Client: The target is region 4 of sigma-70 from Thomasclavelia: MDYNERVQYLKSYRDKLDQLTYVDGQIMGIKAISYGPALGTRQSIEQLYAKKEAIFNEMEKIEHTIDTLKNIQERLVLKYAYIHLMQYDEIAKKMGFSERNVYRYRRNAINNLEI

The starting nanobody is: QVQLQESGGGLVQPGSSLRLSCAASGFSLSIFADHWVRQAPGKGPEWVSIIIGFDDDTNYATSVKGRFSISRDNPSKTLYLQMNSLRPEDSAVYYCARNLYYSPGPSPDLGAYDYRGQGTQVTVSS

A model of the two together, with the target as the first chain:
Amino acid sequence: MDYNERVQYLKSYRDKLDQLTYVDGQIMGIKAISYGPALGTRQSIEQLYAKKEAIFNEMEKIEHTIDTLKNIQERLVLKYAYIHLMQYDEIAKKMGFSERNVYRYRRNAINNLEI
Amino acid sequence: QVQLQESGGGLVQPGSSLRLSCAASGFSLSIFADHWVRQAPGKGPEWVSIIIGFDDDTNYATSVKGRFSISRDNPSKTLYLQMNSLRPEDSAVYYCARNLYYSPGPSPDLGAYDYRGQGTQVTVSS
């Protein structure tokens, strides 16, 4: 997997969060329907909960991949940037680094991922 | 499949400590918000505590603040409630419950959570 593919893998965590919000909205919408536009059943609700758990599985893989990095600074930079979605100036402040060092640790971390 | 199971309850004297555990099967994710809710006999349910979000921020009901401490350990997929200085009014069935960090705030109603356990009994009597 090349560097850009690794970056897209990490970025997909945000896409999974967005998918969860959308699935939760679908569940809430089914519960609030005053009409029955589809023959809403337990299977439809069950399928949406199954979709949530499939998304959880994908997110867990991403978090685990980051957690296998041996360097603690590399792990933390990736968690702050891609899991917590922090701005890089906030990350630098939290870790006591310059932004330049945060970007350096991020680059090294991405090169060291085992996907 | 996420499943939650409480343990660690029992019969203790006032002033004692207990530590409840909630074992989660399935996923370990930093986006989970984990809660303790308790139900005393003949009383309405009461929200007790939350641990939430990426930084494991915590909060407590005023009735337990300073005496109870919530924590979690992601590698072992376990949620804890350390209960100190127990009082007879702390007697209840204690449930762990789980939703997501963006879900509505704490609720005493177990139906508001995506996942919940079966409960563990804590009895504090002289």
């Amino acid at each position: 997997m090349d560097y850009n593919e690794r970056v897209q893998y990490l970025k997909s965590y945000r896409d999974k969060l967005d998918q969860l919000t959308y699935v939760d909205g679908q569940i809430m919408g089914i519960k609030a329907i005053s009409y029955g536009p589809a023959l809403g059943t337990r299977q439809s609700i069950e399928q949406l909960y199954a979709k949530k758990e499939a998304i959880f599985n994908e997110m867990e893989k991403i978090e685990h991949t980051i957690d296998t990095l041996k360097n603690i600074q590399e792990r933390l930079v990736l968690k702050y940037a891609y899991i917590h979605l922090m701005q890089y100036d906030e990350i630098a402040k939290k870790m006591g680094f310059s932004e330049r060092n945060v970007y350096r640790y991020r680059r090294n971390a991405i090169n060291n991922l085992e996907i | 499949q996420v499943q939650l199971q409480e343990s660690g309850g029992g019969l203790v004297q006032p002033g004692s400590s207990l530590r409840l555990s909630c074992a989660a099967s399935g996923f370990s994710l930093s986006i989970f918000a984990d809660h303790w809710v308790r139900q005393a006999p003949g009383k309405g349910p009461e929200w007790v505590s939350i641990i939430i979000g990426f930084d494991d921020d915590t909060n407590y009901a005023t009735s337990v603040k300073g005496r109870f401490s919530i924590s979690r350990d992601n590698p072992s997929k376990t949620l804890y409630l350390q209960m100190n200085s127990l009082r007879p009014e702390d007697s209840a069935v204690y449930y762990c419950a789980r939703n997501l960090y963006y879900s509505p705030g704490p609720s005493p109603d177990l139906g508001a959570y995506d996942y919940r356990g079966q409960g563990t009994q804590v009895t504090v009597s002289s």

Consultant: All the structures and binding outcomes here are computed predictions, with no measurements behind them.

Client: The first candidate is D55L, numbering sequentially along each chain. The binder's Asp55, in CDR2, only grazes target His84 and Lys94. Is the D55L variant predicted to be a weaker or stronger partner for the target?

Consultant: Apparently neither, so the starting design remains our template, the best so far. Leu55 rests against target Tyr80. Binder Ile31 picks up target Tyr13, and binder Phe54 trades target Ile83 for Leu76 and Lys79. The hydrophobic contacts seem to rearrange without a net benefit.

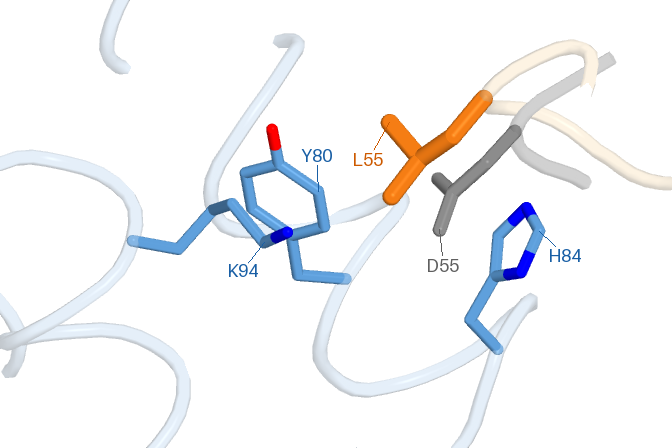
D55L is shown with the old side chain in gray, the new one in orange, and target Tyr80, His84 and Lys94 in blue. These views use one predicted model apiece and draw its polar contacts as dashes; the text follows the consensus of the predictions, so the two can differ.

Client: In CDR3, Tyr102 lies against target Leu20 and Asp24, hydrogen bonding to Asp24 and the Leu20 backbone. Can you tell me whether Y102L improves or worsens predicted binding?

Consultant: Worsens it, and the template stays. There is no reliable model of this complex, but leucine lacks both the ring and the hydroxyl, and this template presumably offers nothing to compensate.

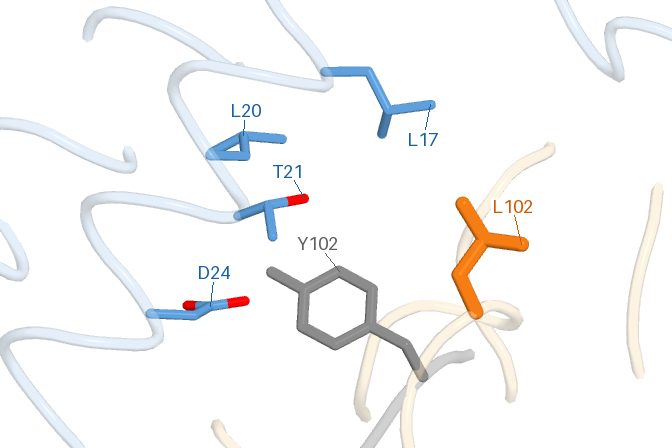
Y102L is shown with target Leu17, Leu20, Thr21 and Asp24.

Client: Tyr115, also in CDR3, hydrogen bonds to target Glu53 and leans on Phe56. I'd welcome your opinion on whether Y115F pushes the expected affinity up or down.

Consultant: Down, a long way, so Tyr115 stays. The binder cannot be placed with confidence. Since only the hydroxyl is removed, its bond to the target's carboxylate probably matters.

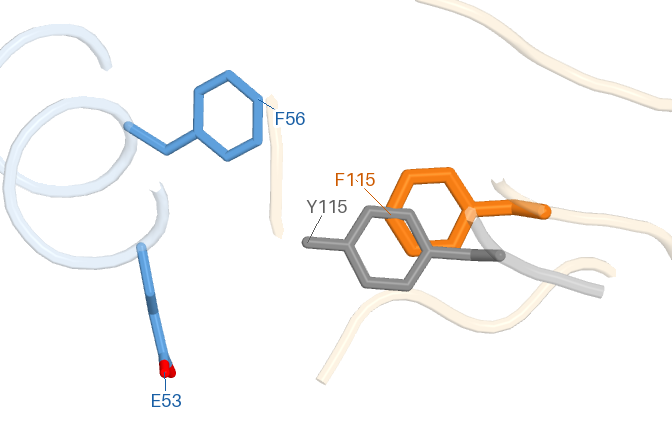
Y115F is shown beside target Glu53 and Phe56.

Client: Phe32 in CDR1 also sits against target Phe56. So if I introduce F32L, does modelled binding go down?

Consultant: Yes, it drops sharply, and we keep Phe32. The new contacts are uncertain. Leucine is still hydrophobic, which suggests that the ring's size or flat shape is what counts.

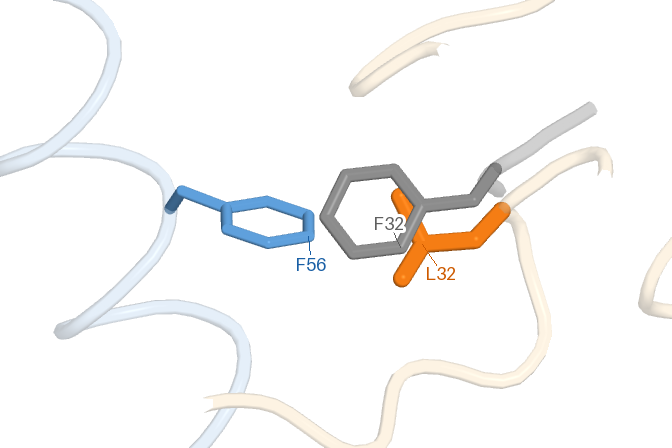
F32L is shown next to target Phe56.

Client: The next candidate combines I31V in CDR1 with N99G in CDR3. Ile31 contacts target Leu17 and Met59, while Asn99 has no lasting contact. Is this variant a weaker or stronger partner in the predictions?

Consultant: Stronger, it appears, and it becomes the template. Val31 just brushes target Tyr13, Met59, Glu63, Ile83 and His84. Binder Phe54, Leu100 and Asp114 gain packing against target Tyr80, Leu20 and Phe56, respectively. Binder Phe27 loses target Asn57, Phe54 loses target Ile83, and Tyr102 loses its hydrogen bond to target Asp24. The smaller residues may let the loops settle differently, but neither substitution can be credited alone.

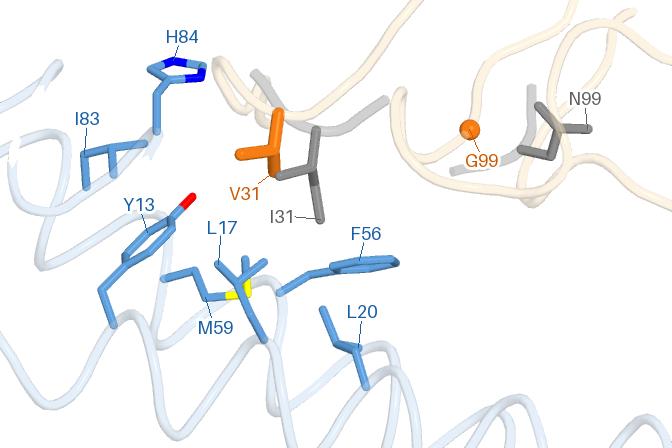
I31V and N99G are shown with target Tyr13, Leu17, Leu20, Phe56, Met59, Ile83 and His84.

Client: Ser28 in CDR1 now makes only slight contact with target Glu60. Can you tell me whether S28T improves or worsens computed binding?

Consultant: Neither; it looks neutral, and the template is unchanged. Thr28 meets that glutamate just as lightly, so its extra methyl seems to add little. Elsewhere, binder Asp55 loses the salt bridge it makes to target Lys94 in the template, at no evident cost.

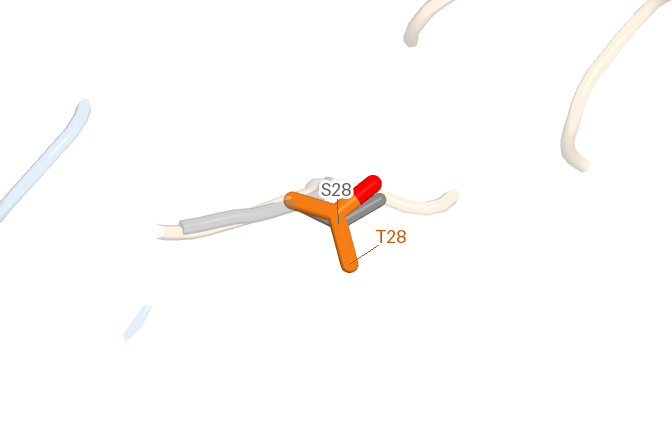
S28T is shown with no target residue near enough to draw.

Client: Now take F27Y in CDR1 with Y102F and Y115S in CDR3. Phe27 touches target Glu53, Phe56 and Glu60, Tyr102 now touches target Leu17, and Tyr115 touches target Phe56. Do these push the predicted affinity up or down?

Consultant: Down, steeply, so none is kept. No dependable structure emerges. Given the Y115F result, losing Tyr115 is a plausible cause, but the three effects cannot be separated.

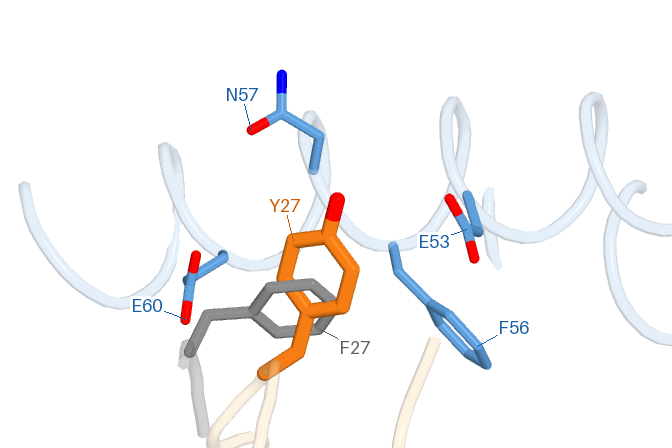
F27Y is shown with target Glu53, Phe56, Asn57 and Glu60.

Client: So if I introduce Y102L alone on this template, where Tyr102 rests against target Leu17, does predicted binding go down?

Consultant: Yes, it drops a great deal, and the template stands. The model gives no trustworthy placement. Perhaps, in this version of the loop, nothing takes over the packing that the ring provides.

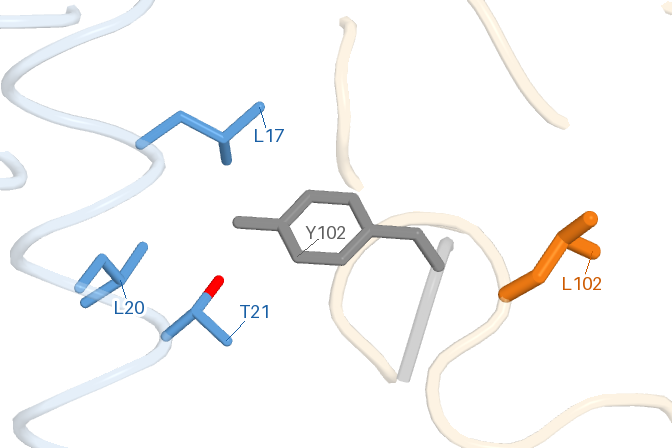
Y102L is shown near target Leu17, Leu20 and Thr21.

Client: Suppose I pair D55L with Y102L. Asp55 has its salt bridge to target Lys94, and Tyr102 its contact with target Leu17. Is that variant expected to be a weaker or stronger partner?

Consultant: Much weaker, it appears, so it is set aside. Leu55 only skims target His84, and Leu102 finds no stable partner. Binder Phe27 regains target Asn57, while binder Asp114 leaves target Phe56. Y102L alone is about as damaging, so it is the likelier cause.

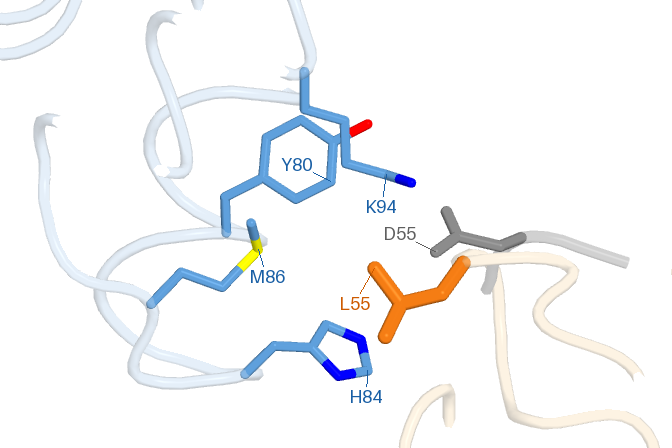
D55L is shown with target Tyr80, His84, Met86 and Lys94.

Client: Leu29 in CDR1 nestles among target Phe56, Met59, Glu60 and Glu63. Can you tell me whether L29N improves or worsens modelled binding?

Consultant: Worsens it severely, so Leu29 stays. I have no reliable contacts for asparagine. It is similar in size but polar, and probably suits the nonpolar surface of target Phe56 and Met59 poorly, since burying an amide is costly without hydrogen bonds to repay it.

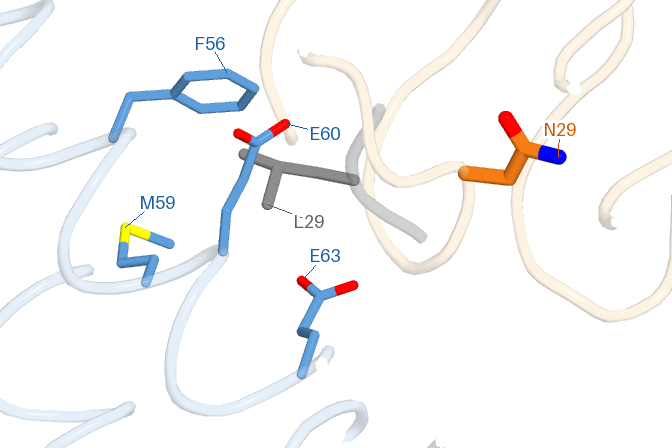
L29N is shown among target Phe56, Met59, Glu60 and Glu63.

Client: Another candidate joins D55L to S103L and A112N in CDR3. Asp55 pairs with target Lys94, while Ser103 and Ala112 have no consistent contact. I'd welcome your opinion on whether these push the computed affinity up or down.

Consultant: Up, and all three enter the template. Leu55 lightly touches target Tyr80, His84 and Lys94, Leu103 and Asn112 make no persistent contact, and binder Phe27 loses target Glu53. These contacts do not explain the gain, and no single substitution can claim it.

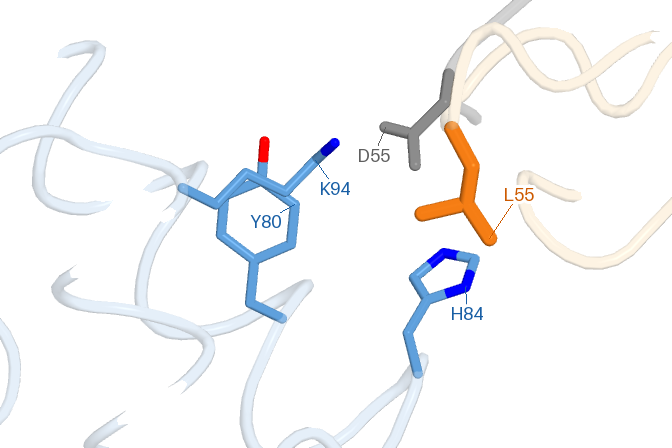
D55L is shown beside target Tyr80, His84 and Lys94.

Client: Binder Ser28 grazes target Glu60, Val31 brushes target Tyr13, Met59, Glu63, Ile83 and His84, and Leu103 has no regular partner. So if I introduce S28T, V31I and L103R, does predicted binding go down?

Consultant: Yes, it drops, and we keep the template. Thr28 makes a backbone hydrogen bond with target Glu60, and Ile31 packs against target Tyr13 and Met59. Arg103 forms a salt bridge with target Asp24 but also lies near the target's positive Lys52. Repulsion there, or extra bulk at binder position 31, may outweigh the new contacts, though neither is tested alone.

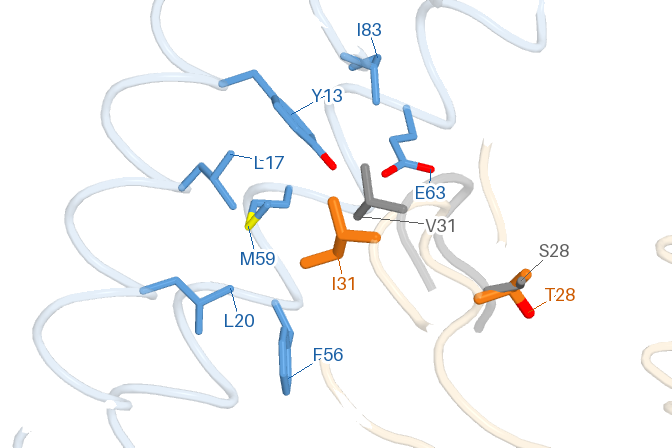
V31I and S28T are shown with target Tyr13, Leu17, Leu20, Phe56, Met59, Glu63 and Ile83.

Client: Binder Tyr115 hydrogen bonds to target Glu53 and lies against Phe56 here. Is the Y115E variant predicted to be a weaker or stronger partner?

Consultant: Far weaker, it appears, so tyrosine remains. Glu115 holds no stable contact with the target. It lacks the ring, and its negative charge is probably unwelcome beside target Glu53.

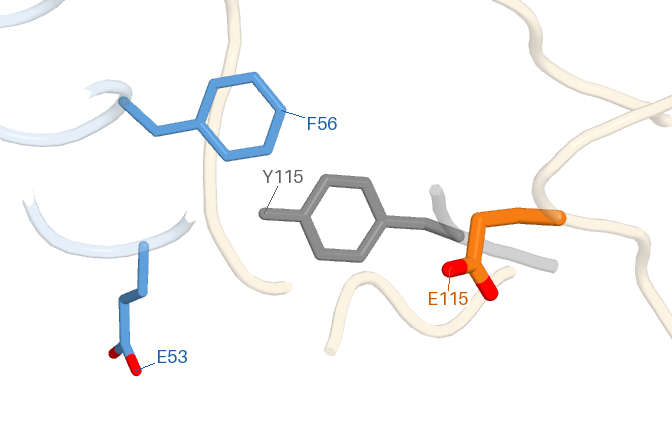
Y115E is shown with target Glu53 and Phe56.

Client: Pro104 in CDR3 has no sustained contact with the target. Can you tell me whether P104G improves or worsens expected binding?

Consultant: Improves it, giving us a new template. Gly104 has no sustained contact either, and binder Leu29 loses its packing with target Glu63, so the contacts offer no explanation. Replacing rigid proline with flexible glycine may let the loop take a more suitable shape.

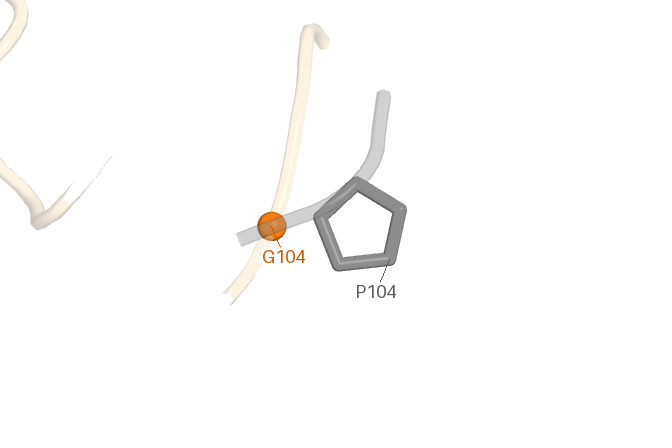
P104G is shown with no target residue close enough to include.

Client: On this template, binder Tyr102 still rests against target Leu17. I'd welcome your opinion on whether Y102L pushes the predicted affinity up or down.

Consultant: Up, so it is carried forward. Leu102 packs against target His84, while binder Leu103 takes up target Leu17 and gives up a contact with Thr21. Binder Val31 gains packing with target Ile83 and His84. The same substitution hurts on earlier templates, so its value depends on its surroundings. Possibly Gly104 lets the loop shift so that Leu103 covers the patch the tyrosine leaves.

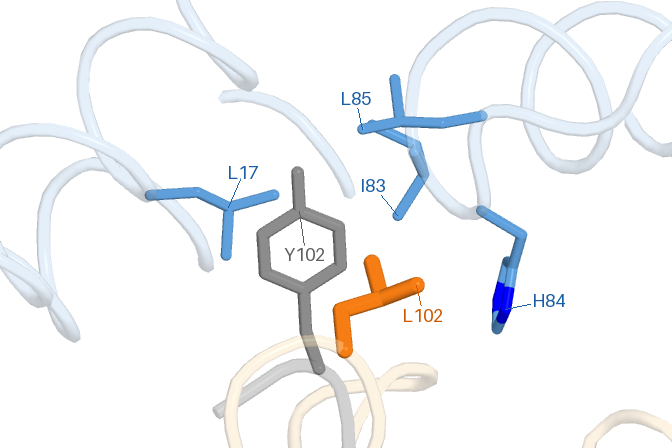
Y102L is shown with target Leu17, Ile83, His84 and Leu85.

Client: Which design is the best overall?

Consultant: That last candidate, which is predicted to bind far better than the start, with a confidently modelled interface. It carries I31V, D55L, N99G, Y102L, S103L, P104G and A112N, and its sequence is: QVQLQESGGGLVQPGSSLRLSCAASGFSLSVFADHWVRQAPGKGPEWVSIIIGFLDDTNYATSVKGRFSISRDNPSKTLYLQMNSLRPEDSAVYYCARGLYLLGGPSPDLGNYDYRGQGTQVTVSS

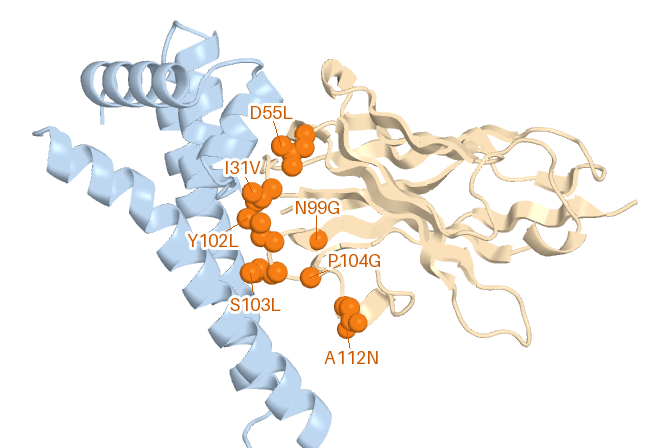
The whole final complex is shown with the target in pale blue, the binder in pale orange, and the side chains that differ from the start as orange spheres.

Client: What does this target want from a binder?

Consultant: The predictions favor hydrophobic cover around the target's Phe56, which sits on a helix, from binder Phe27, Leu29, Leu100 and Tyr115. Position 29 favors a nonpolar side chain, and position 115 a tyrosine whose hydroxyl reaches target Glu53. Binder Phe32 also looks worth keeping, although it is not among the final contacts.

They favor further packing around target Tyr80, Ile83 and His84, from the binder's small Val31, aromatic Phe54 and Tyr101, and aliphatic Leu55 and Leu102, while binder Leu103 covers target Leu17 and Leu20. Polar contacts complete the interface: binder Ser30 hydrogen bonds to target Glu63 and His84, and binder Asp57 and Asp114 form salt bridges with target Lys94 and Lys52, respectively.

In the binder, the predictions argue against a polar residue at 29, losing the ring at 32, replacing Tyr115 and, less certainly, a positive charge at 103. They favor glycine over proline at 104, and leucine at 102 only in the design that already carries the other substitutions, including Leu103 and Gly104.